# Shaping an Antibody Fv to Recognize RelE

The target was RelE from Brevundimonas, the toxin of a toxin–antitoxin addiction module. Its site comprised a largely helical face, with nonpolar side chains flanked by charged ones, and an adjacent strand near the N-terminus.

Target sequence: MKVRIARAAINDLVEIERHISRDNPAAARRQVAALFDRCHSLAHNPMRYPATPITGLRRRPHRSYLIFYRVTSDVEIIRILHAARDWTHLLATDDD

Starting Fv: VH: QVQLVQSGAEVKKPGSSVKVSCEASGVTFPNNAFSWVRQAPGQGLEWMGGIIPEDGETNYAQKFQGRVTITADGLTSTVYMELSRLRSEDTAVYFCARSFLLLRFGFYLEYIWGQGTMVTVSA VL: DIQMTQSPSSLSASVGDRVTITCRASQSSSYGVNWYQQKPGKAPSLLIFSHSIEFSGVPSRFSGSGSGTDFTLTISSLQPEDFATYYCQQSNTDSSTFGQGTKVEIK

Here is the predicted structure of the unmutated complex.
């Protein structure tokens, strides 16, 4: 399947990189690279990861982060957020 | 919602300098990276450099090192590019772009672009 | 700095054709390349992020692939609005480089 990414998810990756880089630039590189790999691999068997309470929205965990996506004819990556955030509220108001 | 609005066209003489402005609206300015990319008439895109306004960190393409200075003003949410010792070969459209700088070491992604500023260098 | 070579530098094609543009980098990158479309008199626009992830809103006929130093942009069925110049971009450490561009023209 084809993988597509929303502007908000690109912004999320930038913020994750900056947050980690303040203390540990090497860890930031590894984390962002791993998140990129997880985004690419959603092209294969994207339905294997859990649904969220939000209809049609699925999540894939990686360490302390969650990759939020929808599956239609394509995989659409909507957001990439820290698991500890109130993401249910955030995603209910930010559905593009 | 994010817009980048650049200053108007300029005509300059060889040996002078030009300073182009790029005002960002609709976004938190200090936490974003910005790039300058130029395009001579009929030619391809040429990355000149970038800045992270939060800490003022800059990177410049080797070709422009020593002639280009990129600065930012957080009070006005504006990025500037100054190019010195102008030559006729510097005649180009100069674009600013909001860049994702993923990993300070190796990734620029120009996803929102300004309208471009034509700079003409002629005697 | 990275050297980027696009191929071909220009091509002529008809509506409905499959178009393939290649980009070769002098160095490999873990993050691959980005692809941009530029129409005359306009700023470039982003098509492909990290060699194969499309930006939302980009038509499905665009696809990217590749790894290491060799990357490809494919337009599966060319449309009238796709006649433009296409650029690849790669970054390393503290700089970025665009390919020289590929102009796609009506045959």

The prefixes H: and L: mark the binder's heavy and light chains, each numbered sequentially, and unprefixed residues belong to the target. All structures and binding effects were computed rather than measured. Each trial altered the best design so far, called the baseline.

## 1. L:F49→R and L:I53→W

Framework residue L:F49 rested against I5 and F36, while L:I53 in CDR-L2 touched V3, R4, I5 and H40. Under L:F49→R and L:I53→W, predicted binding was worse. The complex could not be modelled reliably. A charge among nonpolar groups or an oversized ring may have been responsible.

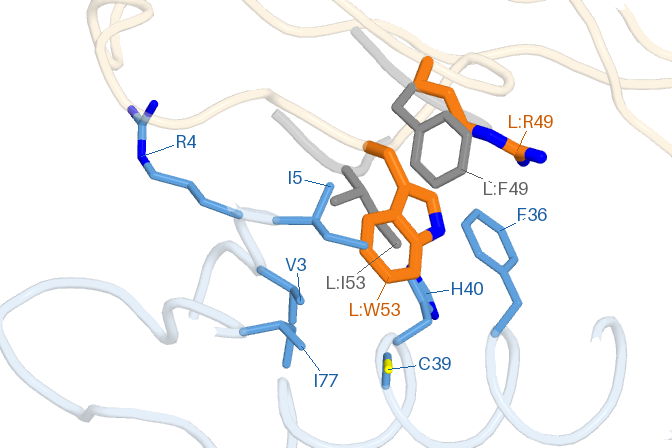
L:F49→R and L:I53→W near target I5, F36 and H40, with old side chains gray, new ones orange and target residues blue. Here and below, any dashes link polar atoms that lie close in one sampled model; some don't hold up in repeat predictions, and the text doesn't count them.

## 2. L:S52→Y

L:S52 in CDR-L2 formed a hydrogen bond with H40. Against the baseline, L:S52→Y was predicted to bind more weakly. No dependable binding geometry emerged, suggesting that a bulky phenol could not stand in for the small serine.

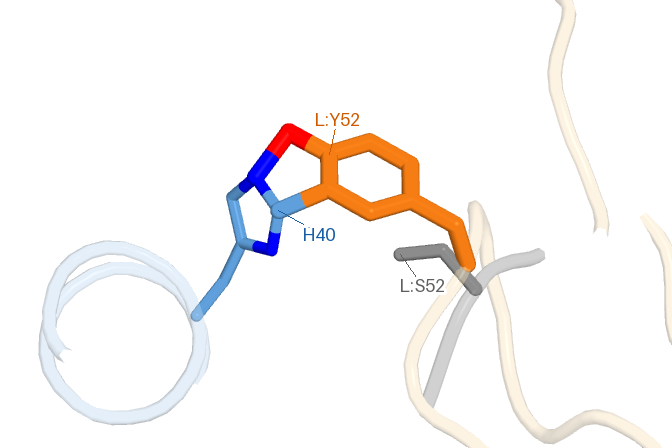
L:S52→Y beside target H40.

## 3. L:S50→H

L:S50, also in CDR-L2, only grazed F36 and H40. The L:S50→H variant was predicted to bind about as well as the baseline. Histidine packed against F36, but L:Y31 lost its contact with that ring, so the gain and loss may have cancelled.

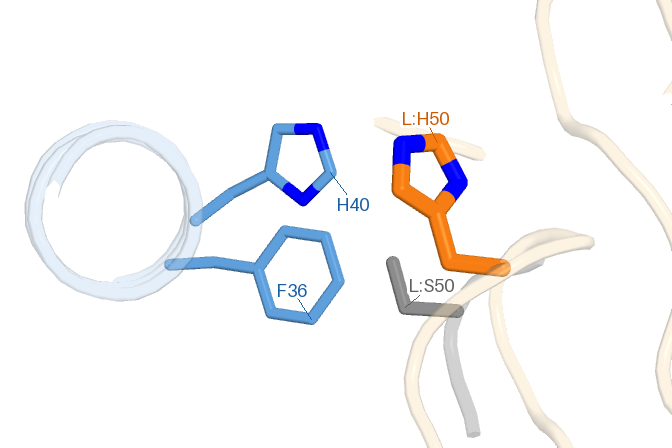
L:S50→H beside target F36 and H40.

## 4. L:E54→R and L:F55→M

In CDR-L2, L:E54 formed salt bridges with K2 and R4 and paired its backbone with V3 and I5. L:F55 lay against R7 and I10. Together, L:E54→R and L:F55→M likely made a looser binder, according to the prediction. Its placement was uncertain. Repulsion between the new arginine and K2 and R4 was a plausible cause, although neither change was tested alone.

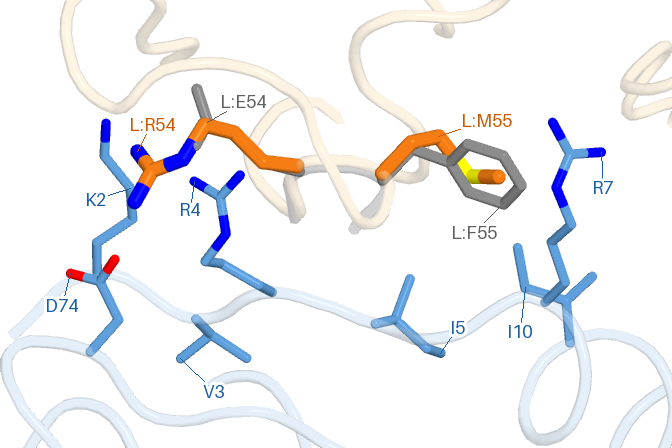
L:E54→R and L:F55→M, laid onto the earlier design's pose, near target K2, R4, R7 and I10.

## 5. H:L102→F and H:F105→L

In CDR-H3, H:L102 contacted L13, V14 and F36, and H:F105 touched P25. The predicted effect of H:L102→F and H:F105→L on binding was strongly positive, and the pair became the baseline.

H:F102 kept the leucine's partners and added I10, E17 and V32. H:L105 lay against R29, V32 and F36, with its backbone hydrogen-bonded to E17. Nearby, H:R104 bonded to S21, H:F107 reached F36 and L:H51 met H40. The loop appeared to cover the nonpolar helical face more fully, though the credit could not be divided between the changes.

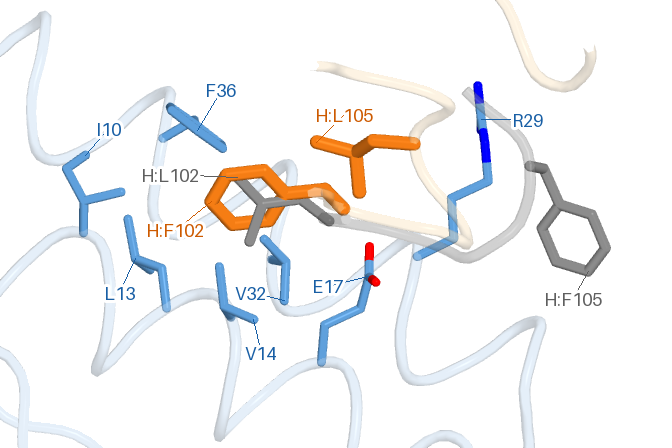
H:L102→F and H:F105→L among target I10, L13, V14, E17, V32 and F36.

## 6. H:L103→P and L:I53→F

The backbone of H:L103 in CDR-H3 hydrogen-bonded to E17, and L:I53 sat between the target's strand and H40. Under H:L103→P and L:I53→F, predicted binding was far worse, with no trustworthy model of the complex. Proline lacks the amide hydrogen that a carboxylate would accept, and phenylalanine may have crowded the strand. Either could have mattered.

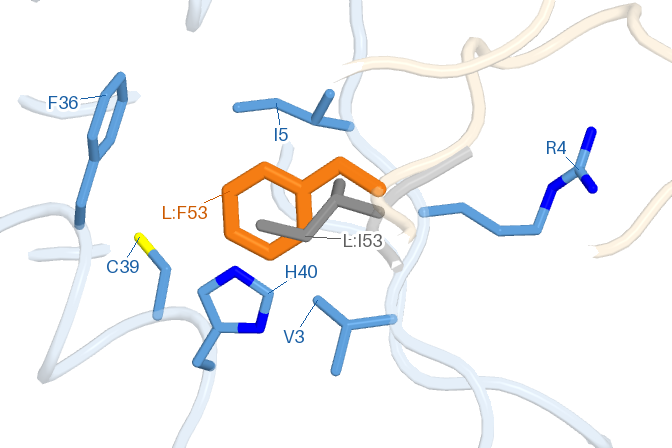
L:I53→F near target V3, R4, I5 and H40.

## 7. L:S50→R

In the current baseline, L:S50 hydrogen-bonded to H40 through both backbone and side chain. By comparison, L:S50→R gave weaker predicted binding. Arginine packed against F36 but lost those bonds, and the H:F107–F36, L:H51–H40 and L:E54–K2 packing disappeared. The long side chain probably disturbed its neighbours more than a new bond from L:S56 to A6 could offset.

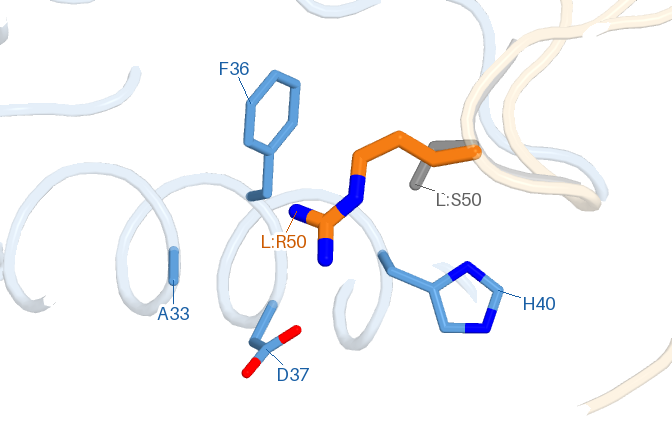
L:S50→R near target F36, D37 and H40.

## 8. H:F100→Y

H:F100 in CDR-H3 lay across R7, I10, N11 and V14. The H:F100→Y variant was predicted to bind less well. Tyrosine gained a hydrogen bond to N11 but lost R7, and H:F102 lost I10. Disturbance of the neighbouring ring may have contributed, but the contacts did not settle the cause.

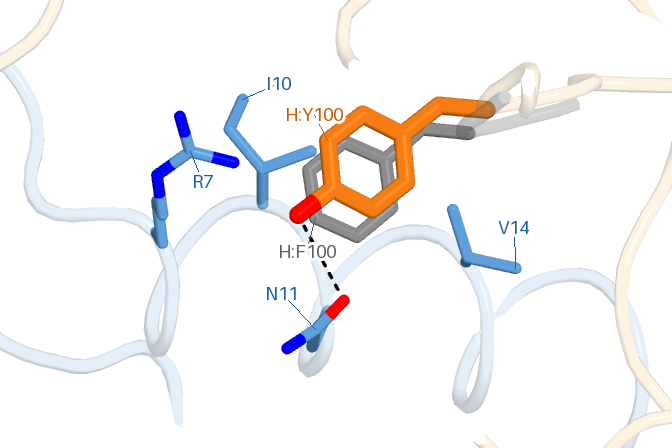
H:F100→Y beside target R7, I10, N11 and V14.

## 9. H:L103→Q and H:L109→F

H:L103 engaged E17 through its backbone, while H:L109, further along CDR-H3, scarcely reached I10. H:L103→Q with H:L109→F made the binder neither tighter nor looser in the prediction, and the baseline stayed.

Glutamine preserved the backbone bond. H:F109 packed against I10 and L:I53 reached F36, but the H:F100–V14, H:F102–E17 and L:H51–H40 contacts were lost. Packing seemed to have been redistributed without net gain.

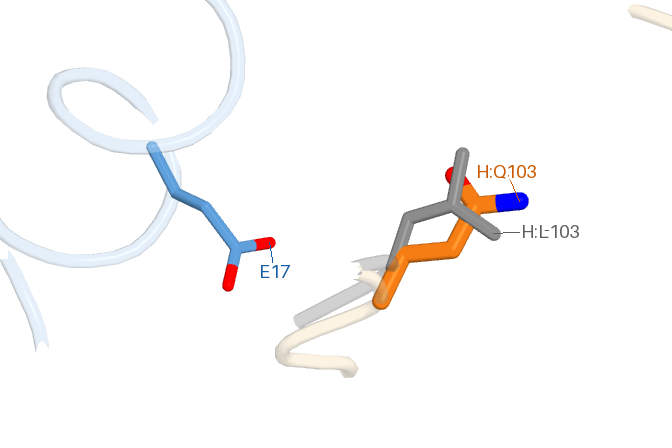
H:L103→Q beside target E17.

## 10. H:F102→H

H:F102 was surrounded by I10, L13, V14, E17, V32 and F36. The computed effect of H:F102→H on binding was strongly negative, and the binding geometry became uncertain. A smaller, polar ring was probably a poor match for this mostly hydrophobic patch.

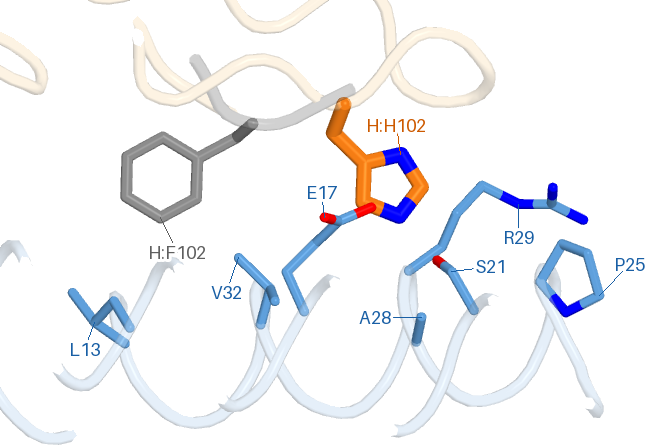
H:F102→H near target L13, E17, R29 and V32.

## 11. H:F29→L and H:F102→K

H:F29 in CDR-H1 touched R7, A8 and N11, while H:F102 covered the hydrophobic patch. Under H:F29→L and H:F102→K, predicted binding was far worse, and the Fv could not be placed reliably. Burying a lysine charge would be costly, consistent with the histidine result, but the share due to H:F29→L remained unknown.

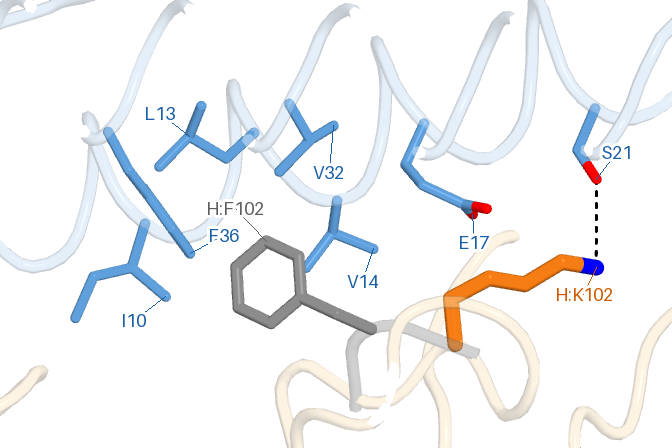
H:F102→K among target I10, L13, V14, V32 and F36.

## 12. L:E54→I

L:E54 packed against K2 and R4, formed salt bridges with both, and paired its backbone with V3 and I5. Against the baseline, L:E54→I was predicted to bind more strongly, and it was carried forward.

Isoleucine retained the packing and backbone pairing, although the salt bridges and a backbone bond from L:F62 to K2 were lost. Exposed salt bridges often contribute little, and a β-branched residue favors extended backbones, so isoleucine may have steadied the strand pairing.

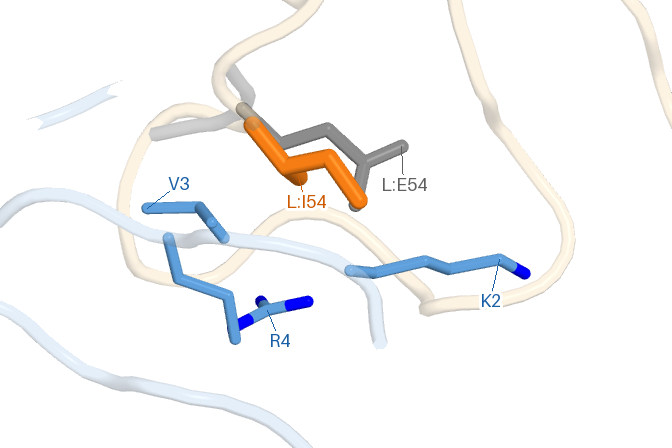
L:E54→I beside target K2, V3 and R4.

## 13. H:N31→D and L:H51→K

H:N31 in CDR-H1 brushed E15 and R18, and L:H51 in CDR-L2 rested on H40. The variant carrying H:N31→D and L:H51→K was predicted to bind less well. The aspartate's backbone bonded to R18, but lysine made little contact with H40, and H:R104 lost its bond to S21. Those losses may have outweighed the gain.

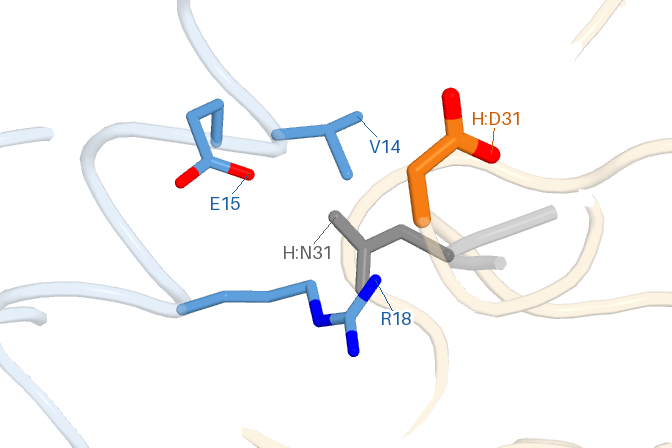
H:N31→D near target V14, E15 and R18.

## 14. L:I53→V and L:F55→W

L:I53 contacted V3, R4, I5, C39 and H40, and L:F55 lay against R7 and I10. L:I53→V with L:F55→W likely made a much looser binder, as modelled.

Valine kept only R4 and I5. Tryptophan retained the phenylalanine's partners and added a backbone bond to R4, but L:S56 lost its backbone pairing with I5. The H:L105–R29 and H:F107–F36 contacts also vanished. An underfilled pocket, a displaced strand or both could explain the decline.

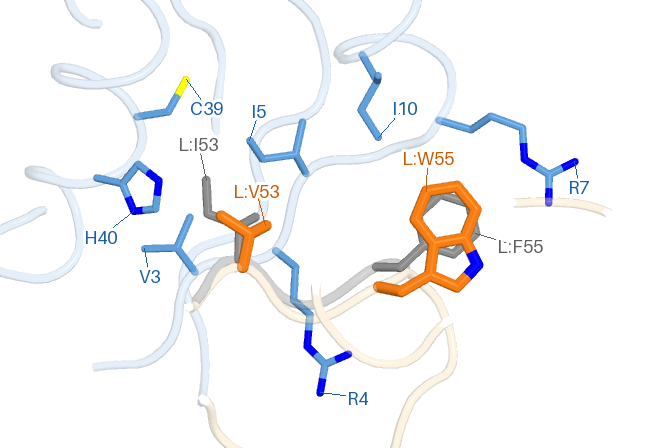
L:I53→V and L:F55→W near target V3, I5, R7, I10 and H40.

## 15. H:F100→W

H:F100 still spanned R7, I10, N11 and V14. The predicted effect of H:F100→W on binding was neutral, and the baseline stayed. Tryptophan kept those contacts and hydrogen-bonded to N11. As with tyrosine, that bond brought no evident benefit, perhaps because it merely replaced one to water.

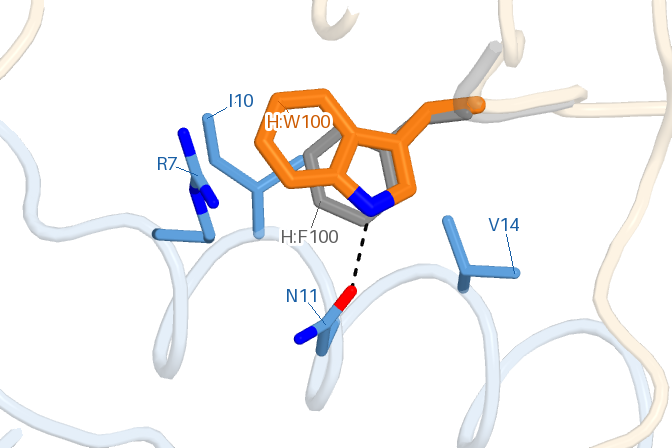
H:F100→W beside target R7, I10, N11 and V14.

## 16. H:F100→W, H:Y111→E, L:Y31→K and L:F55→M

H:F100, H:Y111 of CDR-H3 and L:F55 all touched R7, with both phenylalanines also on I10. L:Y31 in CDR-L1 lay against A33 and F36. Under H:F100→W, H:Y111→E, L:Y31→K and L:F55→M, predicted binding was better, and all four entered the baseline.

H:E111 formed a salt bridge with R7. L:K31 formed one with D37 and bonded to the A33 backbone while preserving the tyrosine's packing. H:W100 again bonded to N11, and L:M55 kept only I10. Because tryptophan alone had been neutral, the new charge pairs were plausible contributors, though neither was isolated.

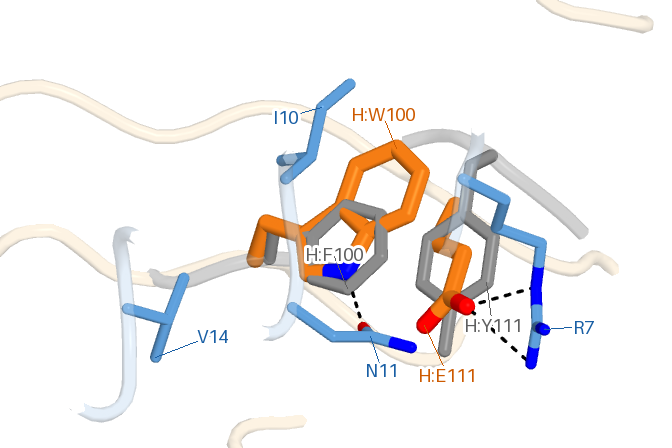
H:F100→W and H:Y111→E near target R7, I10, N11 and V14.

## 17. H:W100→N, H:R104→L, L:F49→I and L:S56→I

H:W100 contacted R7, I10, N11 and V14, while H:R104 in CDR-H3 engaged E17, S21, P25 and R29. L:F49 touched I5, I10 and F36, and L:S56 in CDR-L2 hydrogen-bonded to I5, A6 and E76. Against the baseline, H:W100→N, H:R104→L, L:F49→I and L:S56→I together gave equivalent predicted binding and were not retained.

H:N100 lost R7, H:L104 lost S21 and R29, and L:I49 lost F36. L:I56 traded side-chain hydrogen bonds for packing on R4, I5 and A6. Backbone bonds to E17 and I5 survived, H:R98 bonded to N11 and L:M55 reached R7, which together may have compensated.

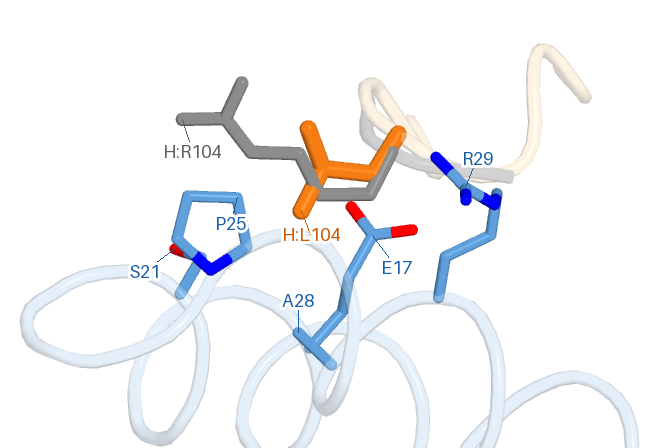
H:R104→L near target E17, S21, P25 and R29.

## The final design

The best design came from trial 16 and carried H:F100→W, H:L102→F, H:F105→L, H:Y111→E, L:Y31→K, L:E54→I and L:F55→M. It was predicted to bind far better than the starting Fv, with a confidently modelled interface.

Final Fv: VH: QVQLVQSGAEVKKPGSSVKVSCEASGVTFPNNAFSWVRQAPGQGLEWMGGIIPEDGETNYAQKFQGRVTITADGLTSTVYMELSRLRSEDTAVYFCARSWLFLRLGFYLEEIWGQGTMVTVSA VL: DIQMTQSPSSLSASVGDRVTITCRASQSSSKGVNWYQQKPGKAPSLLIFSHSIIMSGVPSRFSGSGSGTDFTLTISSLQPEDFATYYCQQSNTDSSTFGQGTKVEIK

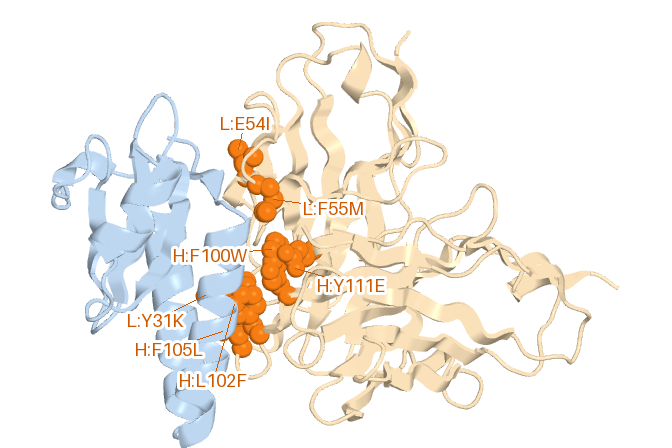
The final complex, with the target pale blue, the binder pale orange and side chains that differed from the start as orange spheres.

## What the target wanted from a binder

On the helical face, the predictions favored phenylalanine at H:102 with leucine at H:105, covering the patch around L13, V14, V32 and F36. The CDR-H3 backbone from H:103 to H:105 needed to remain available to E17. Position H:100 accepted phenylalanine or tryptophan, and asparagine in combination with other changes.

Along the strand, they favored backbone pairing through L:54 and L:56, with isoleucine at both L:53 and L:54. Near H40, serines at L:50 and L:52 and histidine at L:51 were worth keeping. At the rim, the best design placed an acid at H:111 opposite R7 and a base at L:31 opposite D37.

The predictions disfavored a polar side chain at H:102, tyrosine at H:100 or L:52, and arginine at L:50. Proline at H:103, arginine at L:49 or L:54, and larger or smaller residues at L:53 also warranted caution, although these appeared only alongside other changes.